User: The target is the death-on-curing protein of Helicobacter suis: MVLYLTLEEAVTIHDEIVDLTKGLRGYSQTGIGYLASALENIQNDDFYPSFCDKLAHLIFSCIKFHPFSDGNKRTSIYLGMHFLDINGYCHDNFASTLEDVVVQVAEGTIGKTDLKNILEQYLQSLKQDRMPTPDNNPHSDAYPDPLTTNPPTPSKRRRR

The starting minibinder is: PPRRRRPTPEDLRRARELMARIRAYIAEVAREGPSAANRLTLRVLRWALATTAANPAGAGKFD

Predicted structure:
Amino acid sequence: MVLYLTLEEAVTIHDEIVDLTKGLRGYSQTGIGYLASALENIQNDDFYPSFCDKLAHLIFSCIKFHPFSDGNKRTSIYLGMHFLDINGYCHDNFASTLEDVVVQVAEGTIGKTDLKNILEQYLQSLKQDRMPTPDNNPHSDAYPDPLTTNPPTPSKRRRR
Amino acid sequence: PPRRRRPTPEDLRRARELMARIRAYIAEVAREGPSAANRLTLRVLRWALATTAANPAGAGKFD
């Protein structure tokens, strides 16, 4: 079961990031509405069937719809990190992998399909980088992948 | 920009100052006690600390 961000969390993340660097808080009514729609739309598995589809749309939307006055590129990375984190994905190298990528998305030199391919490679690398436990424990050959540990269950969302 | 940028001495100084501010803010938020909002804030601040340490030349940038 995929866990999802709320708009409130997205604004909190943005505000913390811009506060650290004396950037401007704030958002356009239209831009924030598109971000809210993106956060809702990725919950529809008919249109965004994989986690990577959802992650790509979230990041792309935060960059291209320009919801915030400042920090949209940086915020997109941290929204991605939060989305990875709440779903049990390792995100240690996410920011370093995505820093140049989000600039390229904003400039239009790569599109959403390219972004998705980069994110797929990132997610695949997590499976390769999941090394055995430090003690070479034979028990570590048990089901070690927290990303897919249980079959999906019907999604539950906070009531609003 | 296409060109990778190495940190200058000024970049390193700014990164250290930013990291000091982040650590101070982490301490303030931790003292306020647990809440869902505070847990998210602490997570973001720790990510910002790690990101700044990893790329001092990019520290403090906005878009």
């Amino acid at each position: 079961m995929v866990l999802y961000l709320t708009l409130e969390e997205a604004v909190t993340i943005h505000d913390e990031i811009v506060d650290l660097t004396k950037g401007l808080r704030g958002y356009s009514q239209t831009g924030i509405g598109y971000l809210a729609s993106a956060l809702e739309n990725i919950q529809n598995d008919d249109f965004y069937p994989s986690f990577c589809d959802k992650l790509a749309h979230l990041i792309f939307s935060c960059i291209k719809f320009h919801p915030f006055s400042d920090g949209n590129k940086r915020t997109s990375i941290y929204l991605g990190m939060h989305f990875l984190d709440i779903n049990g994905y390792c995100h240690d190298n996410f920011a370093s992998t995505l820093e140049d990528v989000v600039v390229q998305v904003a400039e239009g030199t790569i599109g959403k399909t390219d972004l998705k391919n980069i994110l797929e490679q990132y997610l695949q690398s997590l499976k390769q980088d999941r090394m055995p436990t430090p003690d070479n424990n034979p028990h570590s050959d048990a089901y070690p992948d927290p990303l897919t540990t249980n079959p999906p269950t019907p999604s539950k969302r906070r009531r609003r | 920009p296409p060109r990778r940028r190495r940190p200058t001495p000024e970049d390193l100084r700014r990164a250290r100052e930013l990291m000091a501010r982040i650590r101070a803010y982490i301490a303030e938020v931790a003292r306020e006690g647990p809440s869902a909002a505070n847990r998210l804030t602490l997570r973001v601040l720790r990510w910002a600390l790690a990101t700044t340490a990893a790329n001092p030349a990019g520290a403090g940038k906005f878009d």

All structures and binding outcomes discussed here are computed, not measured.

What does L40→Q + A48→L do to the binder?

Reply: It is predicted to impair binding. In the binder's second helix, L40 rests against target E9, T12, I13 and H82, and A48 against Y78. The variant cannot be placed reliably, so added polarity at 40, added bulk at 48 or both could be responsible. The starting design remains the baseline.

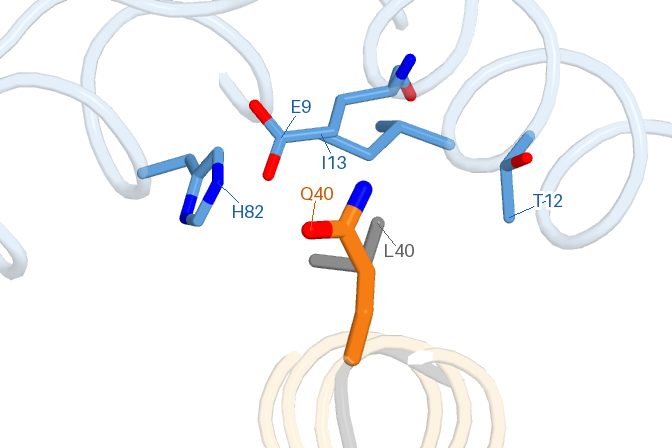
L40→Q overlaid on the baseline pose near target E9, T12, I13 and H82, with the old side chain gray, the new one orange and target residues blue. Each close-up shows one of several predicted models, with close polar atoms joined by dashes; the discussion ignores those that don't recur across predictions.

User: What about L45→F?

Reply: Predicted affinity falls. L45, also in the second helix, makes a hydrophobic contact with target L20. An aromatic ring may fit that space poorly, though the variant has no dependable model to confirm it.

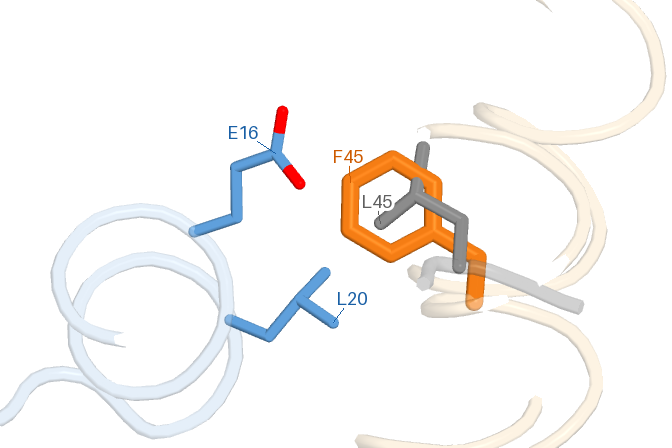
L45→F beside target E16 and L20.

User: And A48→E + F62→E?

Reply: The predicted loss is large. Binder A48 meets target Y78, and F62, in the binder's tail, meets T21. Putting charges at these packing sites is plausibly costly, but the new arrangement is uncertain and the mutations cannot be judged separately.

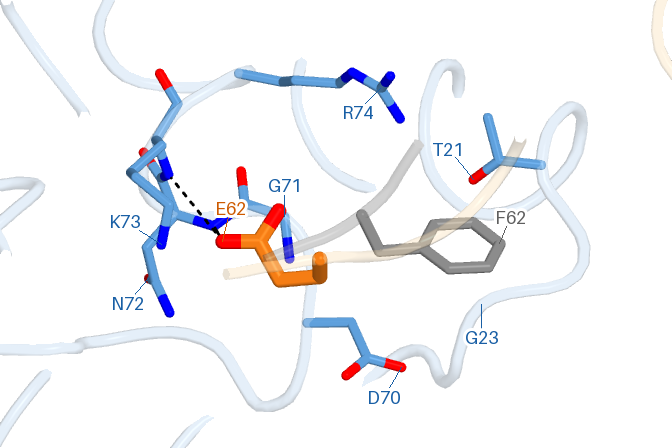
F62→E with target T21, G23 and D70 through R74.

User: How does I22→S fare?

Reply: Predicted binding is much weaker. I22, in the binder's first helix, leans on target L20. No trustworthy pose emerges, but small, polar serine presumably gives up that hydrophobic packing.

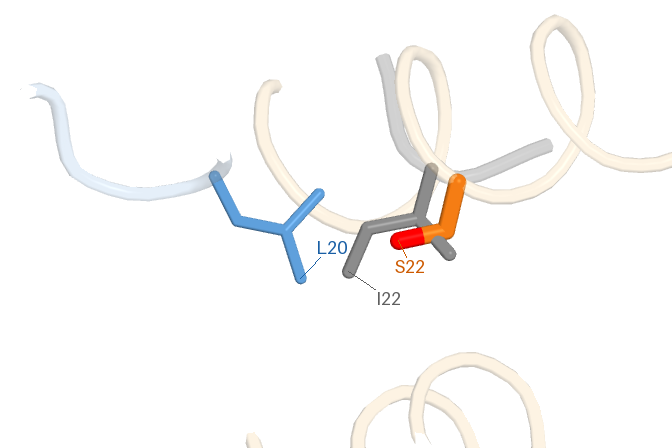
I22→S overlaid on the baseline pose beside target L20.

User: And I22→M?

Reply: Predicted affinity again falls sharply, with the binder's placement unresolved. Methionine is hydrophobic, so the two variants together suggest that isoleucine's branched shape matters next to target L20.

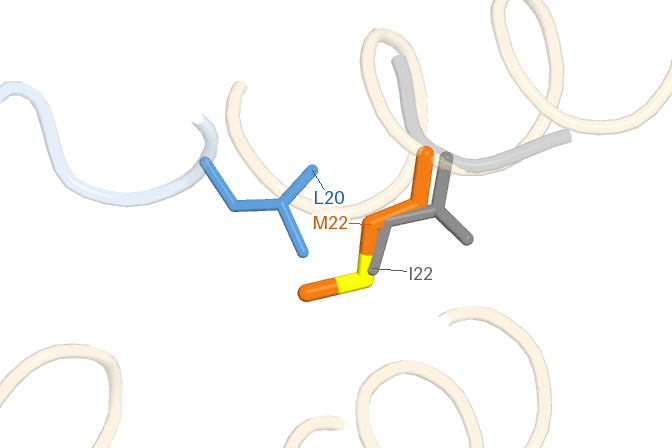
I22→M beside target L20.

User: What happens with N55→K?

Reply: It brings a predicted loss. Binder loop residue N55 hydrogen-bonds to target E99. Lysine could in principle pair with that glutamate, but no reliable pose shows this, and its longer side chain may not suit the spacing.

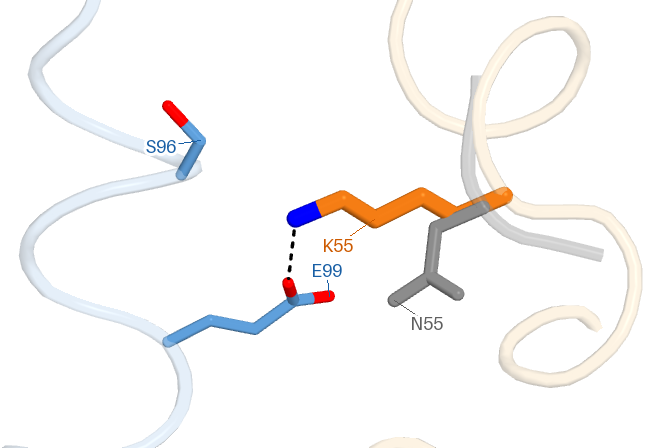
N55→K near target S96 and E99.

User: What does L40→F do?

Reply: It is predicted to impair binding severely. Leucine nestles among target E9, T12, I13 and H82, where a rigid ring may be too bulky. The variant's own contacts are uncertain.

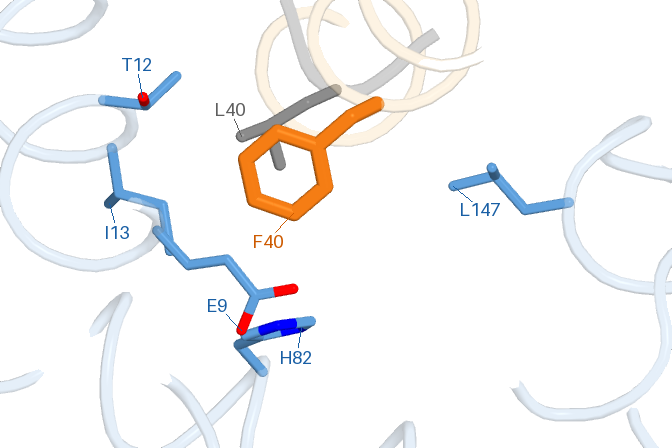
L40→F among target E9, T12, I13 and H82.

User: How about G60→H + K61→Y?

Reply: Predicted binding is about the same, so the baseline stays. Binder position 60 trades a glancing contact with target T21 for one with E99, while 61 loses its backbone hydrogen bond to R74 and only grazes it. Binder N55 gains packing against E99, and D63 loses packing against K73. These shifts may offset one another.

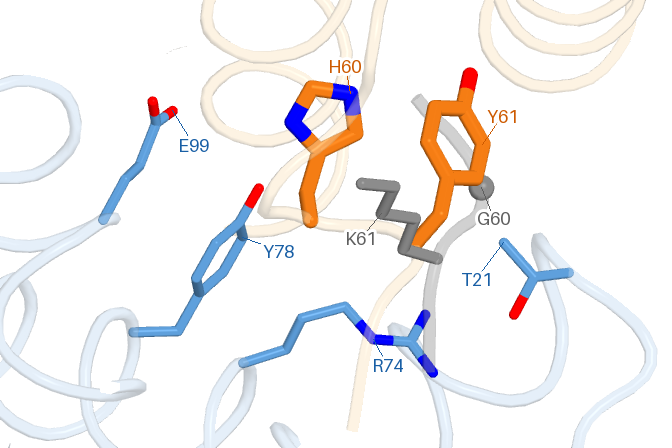
G60→H + K61→Y near target T21, R74, Y78 and E99.

User: And L18→I?

Reply: Predicted affinity drops. L18, in the first helix, sits against target L20, whereas isoleucine only brushes L20 and T21. Binder V44 also loses target Y78, and binder R21 nears the like-charged K22. A new contact from binder T51 to target A95 apparently does not compensate.

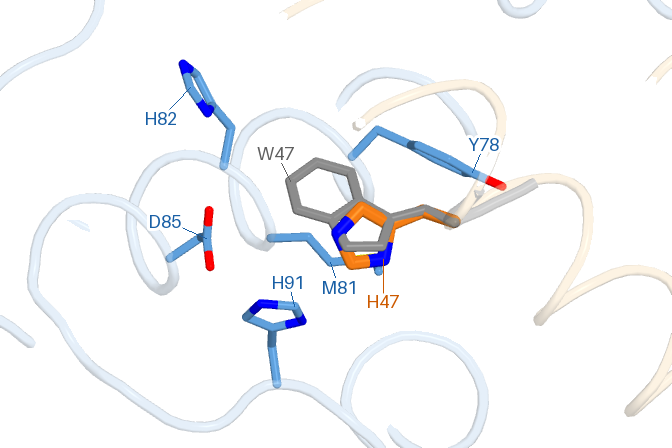
L18→I beside target L20 and T21.

User: What comes of F62→I + D63→Q?

Reply: The pair is predicted to improve binding and becomes the baseline. Where F62 lay against target T21, I62 contacts K73, R74 and E99 and makes a backbone hydrogen bond to R74. Q63 gives up aspartate's salt bridge to target K73 but bonds to it backbone to backbone. The tail may be better seated, though neither mutation can take the credit alone.

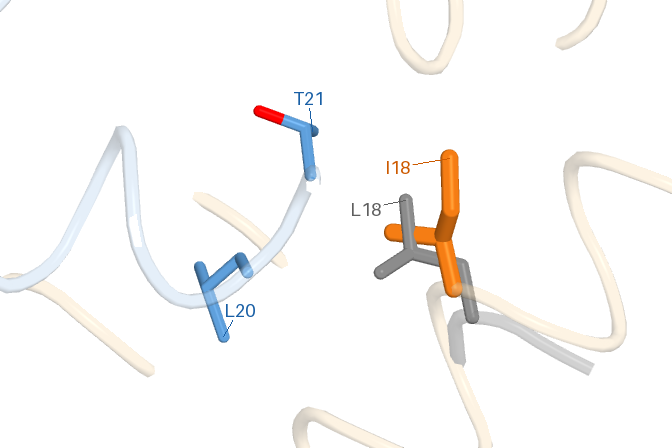
F62→I + D63→Q near target K73, R74 and E99, with the old binder overlaid on the new pose.

User: What does A37→R do on that baseline?

Reply: Predicted affinity rises, and the mutation is carried forward. A37, in the second helix, has no consistent target contact, and arginine only skims target T12. So light a touch does not explain the result.

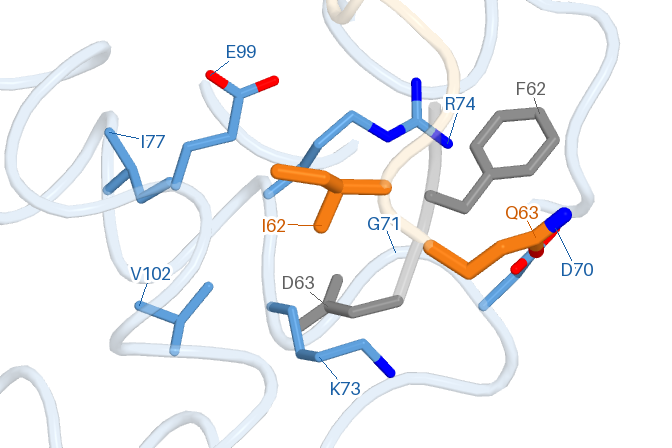
""

Reply: Arginine's reach may play a part, but that is uncertain.

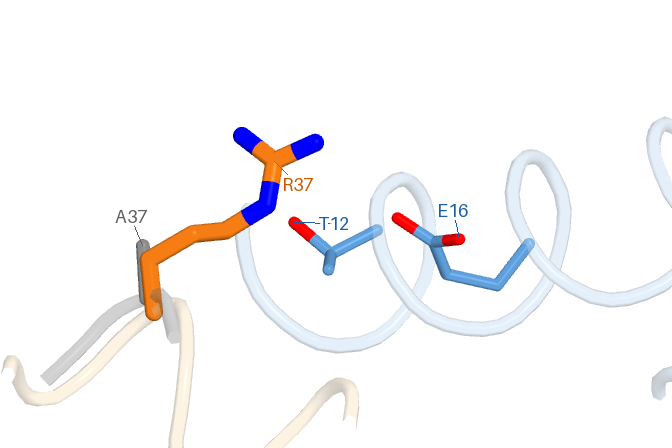
A37→R near target T12 and E16.

User: And L45→I?

Reply: There is a large predicted loss, with no credible pose. Since phenylalanine also fares poorly here, the contact with target L20 seems to need leucine's shape as well as its hydrophobicity.

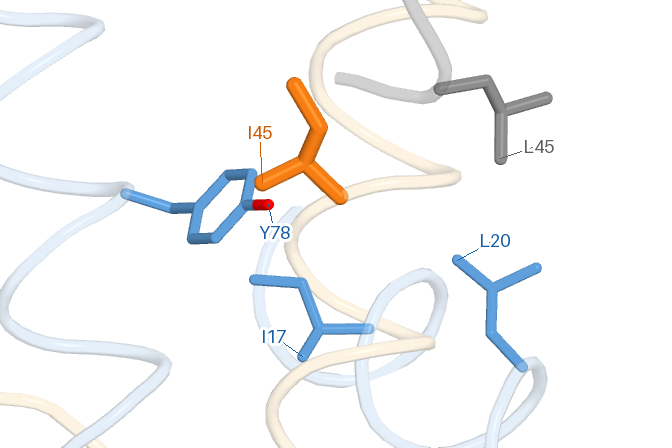
L45→I overlaid on the baseline pose near target I17, L20 and Y78.

User: What about L18→A?

Reply: Predicted binding is weaker. Alanine no longer reaches target L20, and binder I62 loses its backbone hydrogen bond to R74. This seems to outweigh new contacts from binder R37 to target T12 and from binder V44 to target I17.

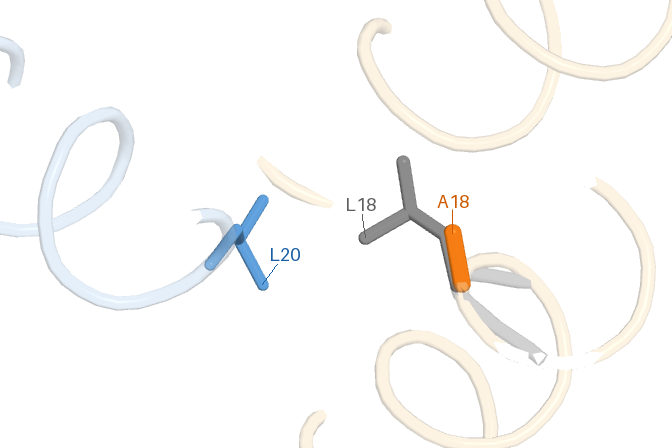
L18→A beside target L20.

User: How does G60→W fare?

Reply: Predicted affinity is essentially unchanged, and the baseline keeps glycine. Tryptophan makes fuller contact with target T21, and binder R4 gains a salt bridge to E99, but these additions bring no evident benefit.

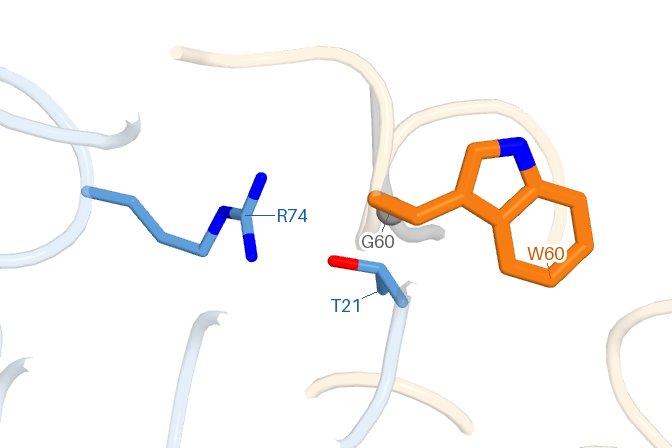
G60→W near target T21 and R74.

User: And Q63→H?

Reply: Predicted binding holds level, so Q63 stays. In the current baseline its backbone bonds to those of target G71, N72 and K73, while histidine retains the K73 bond. Contact through the backbone may explain the tolerance.

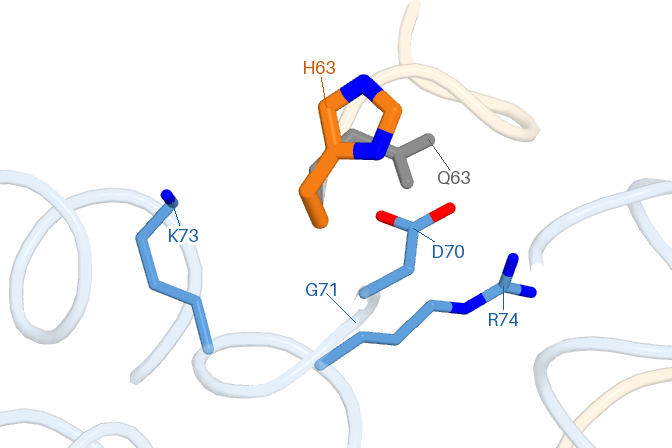
Q63→H near target D70, G71, K73 and R74.

User: What does L18→Y + N55→S do?

Reply: It is predicted to impair binding. Binder Y18 contacts target L20 and T21, and S55 keeps the hydrogen bond to E99, so the local contacts offer little explanation. Binder R37 comes near target R25, a possible repulsion, but neither mutation can be singled out.

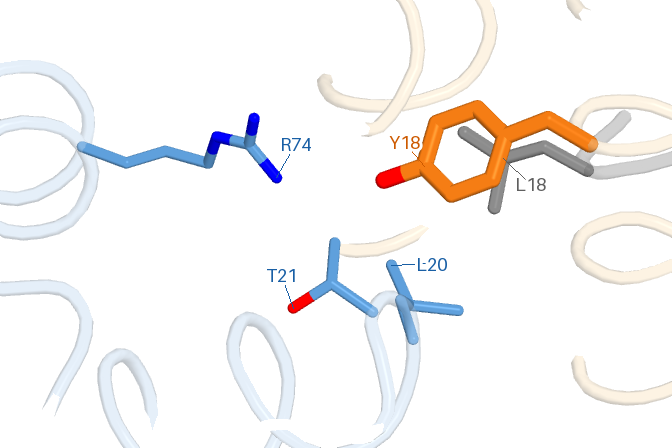
L18→Y near target L20, T21 and R74.

User: How about R37→M?

Reply: Predicted affinity falls steeply, even though methionine lies against target E8, E9 and T12 where arginine only grazed T12. Binder T41 loses a hydrogen bond to target E16, and binder V44 shifts from Y78 to I17. Arginine outranks both alanine and methionine, suggesting that this acidic neighborhood favors a positive charge.

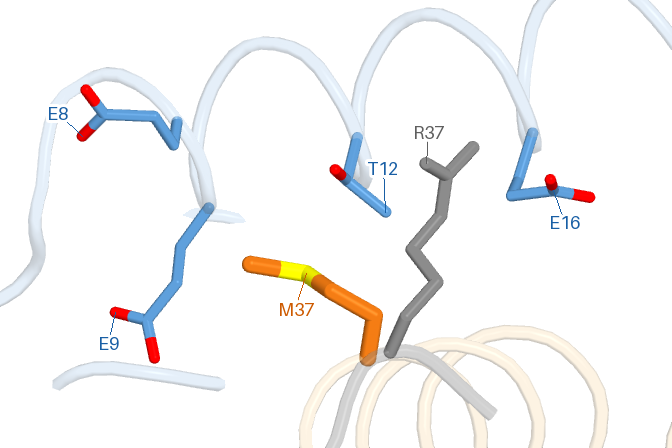
R37→M near target E8, E9, T12 and E16.

User: And Y25→R?

Reply: It gives a predicted gain and joins the baseline. Binder Y25, in the first helix, touches and hydrogen-bonds to target E16, whereas arginine forms a salt bridge, the likely source of the benefit. Binder R37 gains a hydrogen bond to T12 and V44 moves from Y78 to I17, while binder T41 loses its hydrogen bond to E16 and R21 approaches target K22.

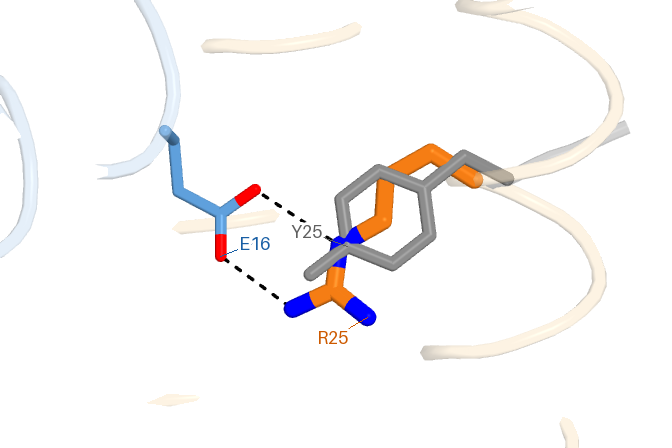
Y25→R beside target E16.

User: Which design ranks highest overall?

Reply: The one carrying Y25→R + A37→R + F62→I + D63→Q, which has a confidently modelled interface and far stronger predicted binding than the start: PPRRRRPTPEDLRRARELMARIRARIAEVAREGPSARNRLTLRVLRWALATTAANPAGAGKIQ

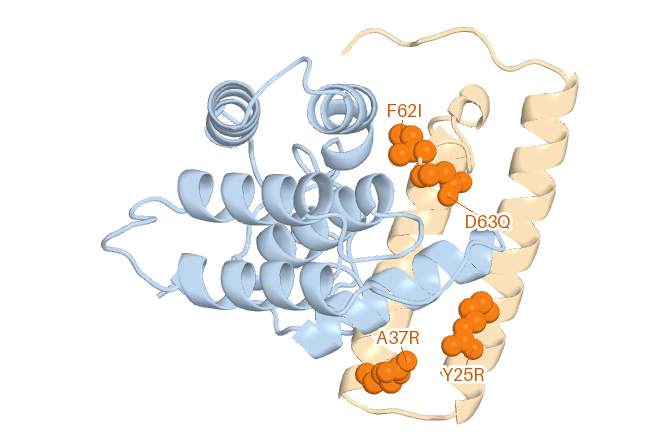
The final complex, with the target pale blue, the binder pale orange and side chains that differ from the start as orange spheres.

User: What does this target want from a binder?

Reply: The predictions favor closely fitted hydrophobic side chains: binder L18, I22 and L45 around target L20, L40 and V44 against I13, and a small A48 against Y78. They also favor a broad tryptophan at binder position 47, spanning target Y78, M81, H82, D85 and H91. On the starting design, W47→H brings a large predicted loss with no reliable pose, presumably because the smaller, more polar ring cannot cover that patch.

Around this core, they favor arginine at binder positions 25 and 37, facing the target's acidic helix, and retain the links from binder R43 to target D85 and binder N55 to target E99. In the tail, they favor I62 together with Q63 along target G71 through R74, with some latitude at binder positions 60, 61 and 63.

They argue against reshaping the core, even by swapping leucine for isoleucine, against putting polar or charged residues into it, and against lysine at 55 or methionine at 37.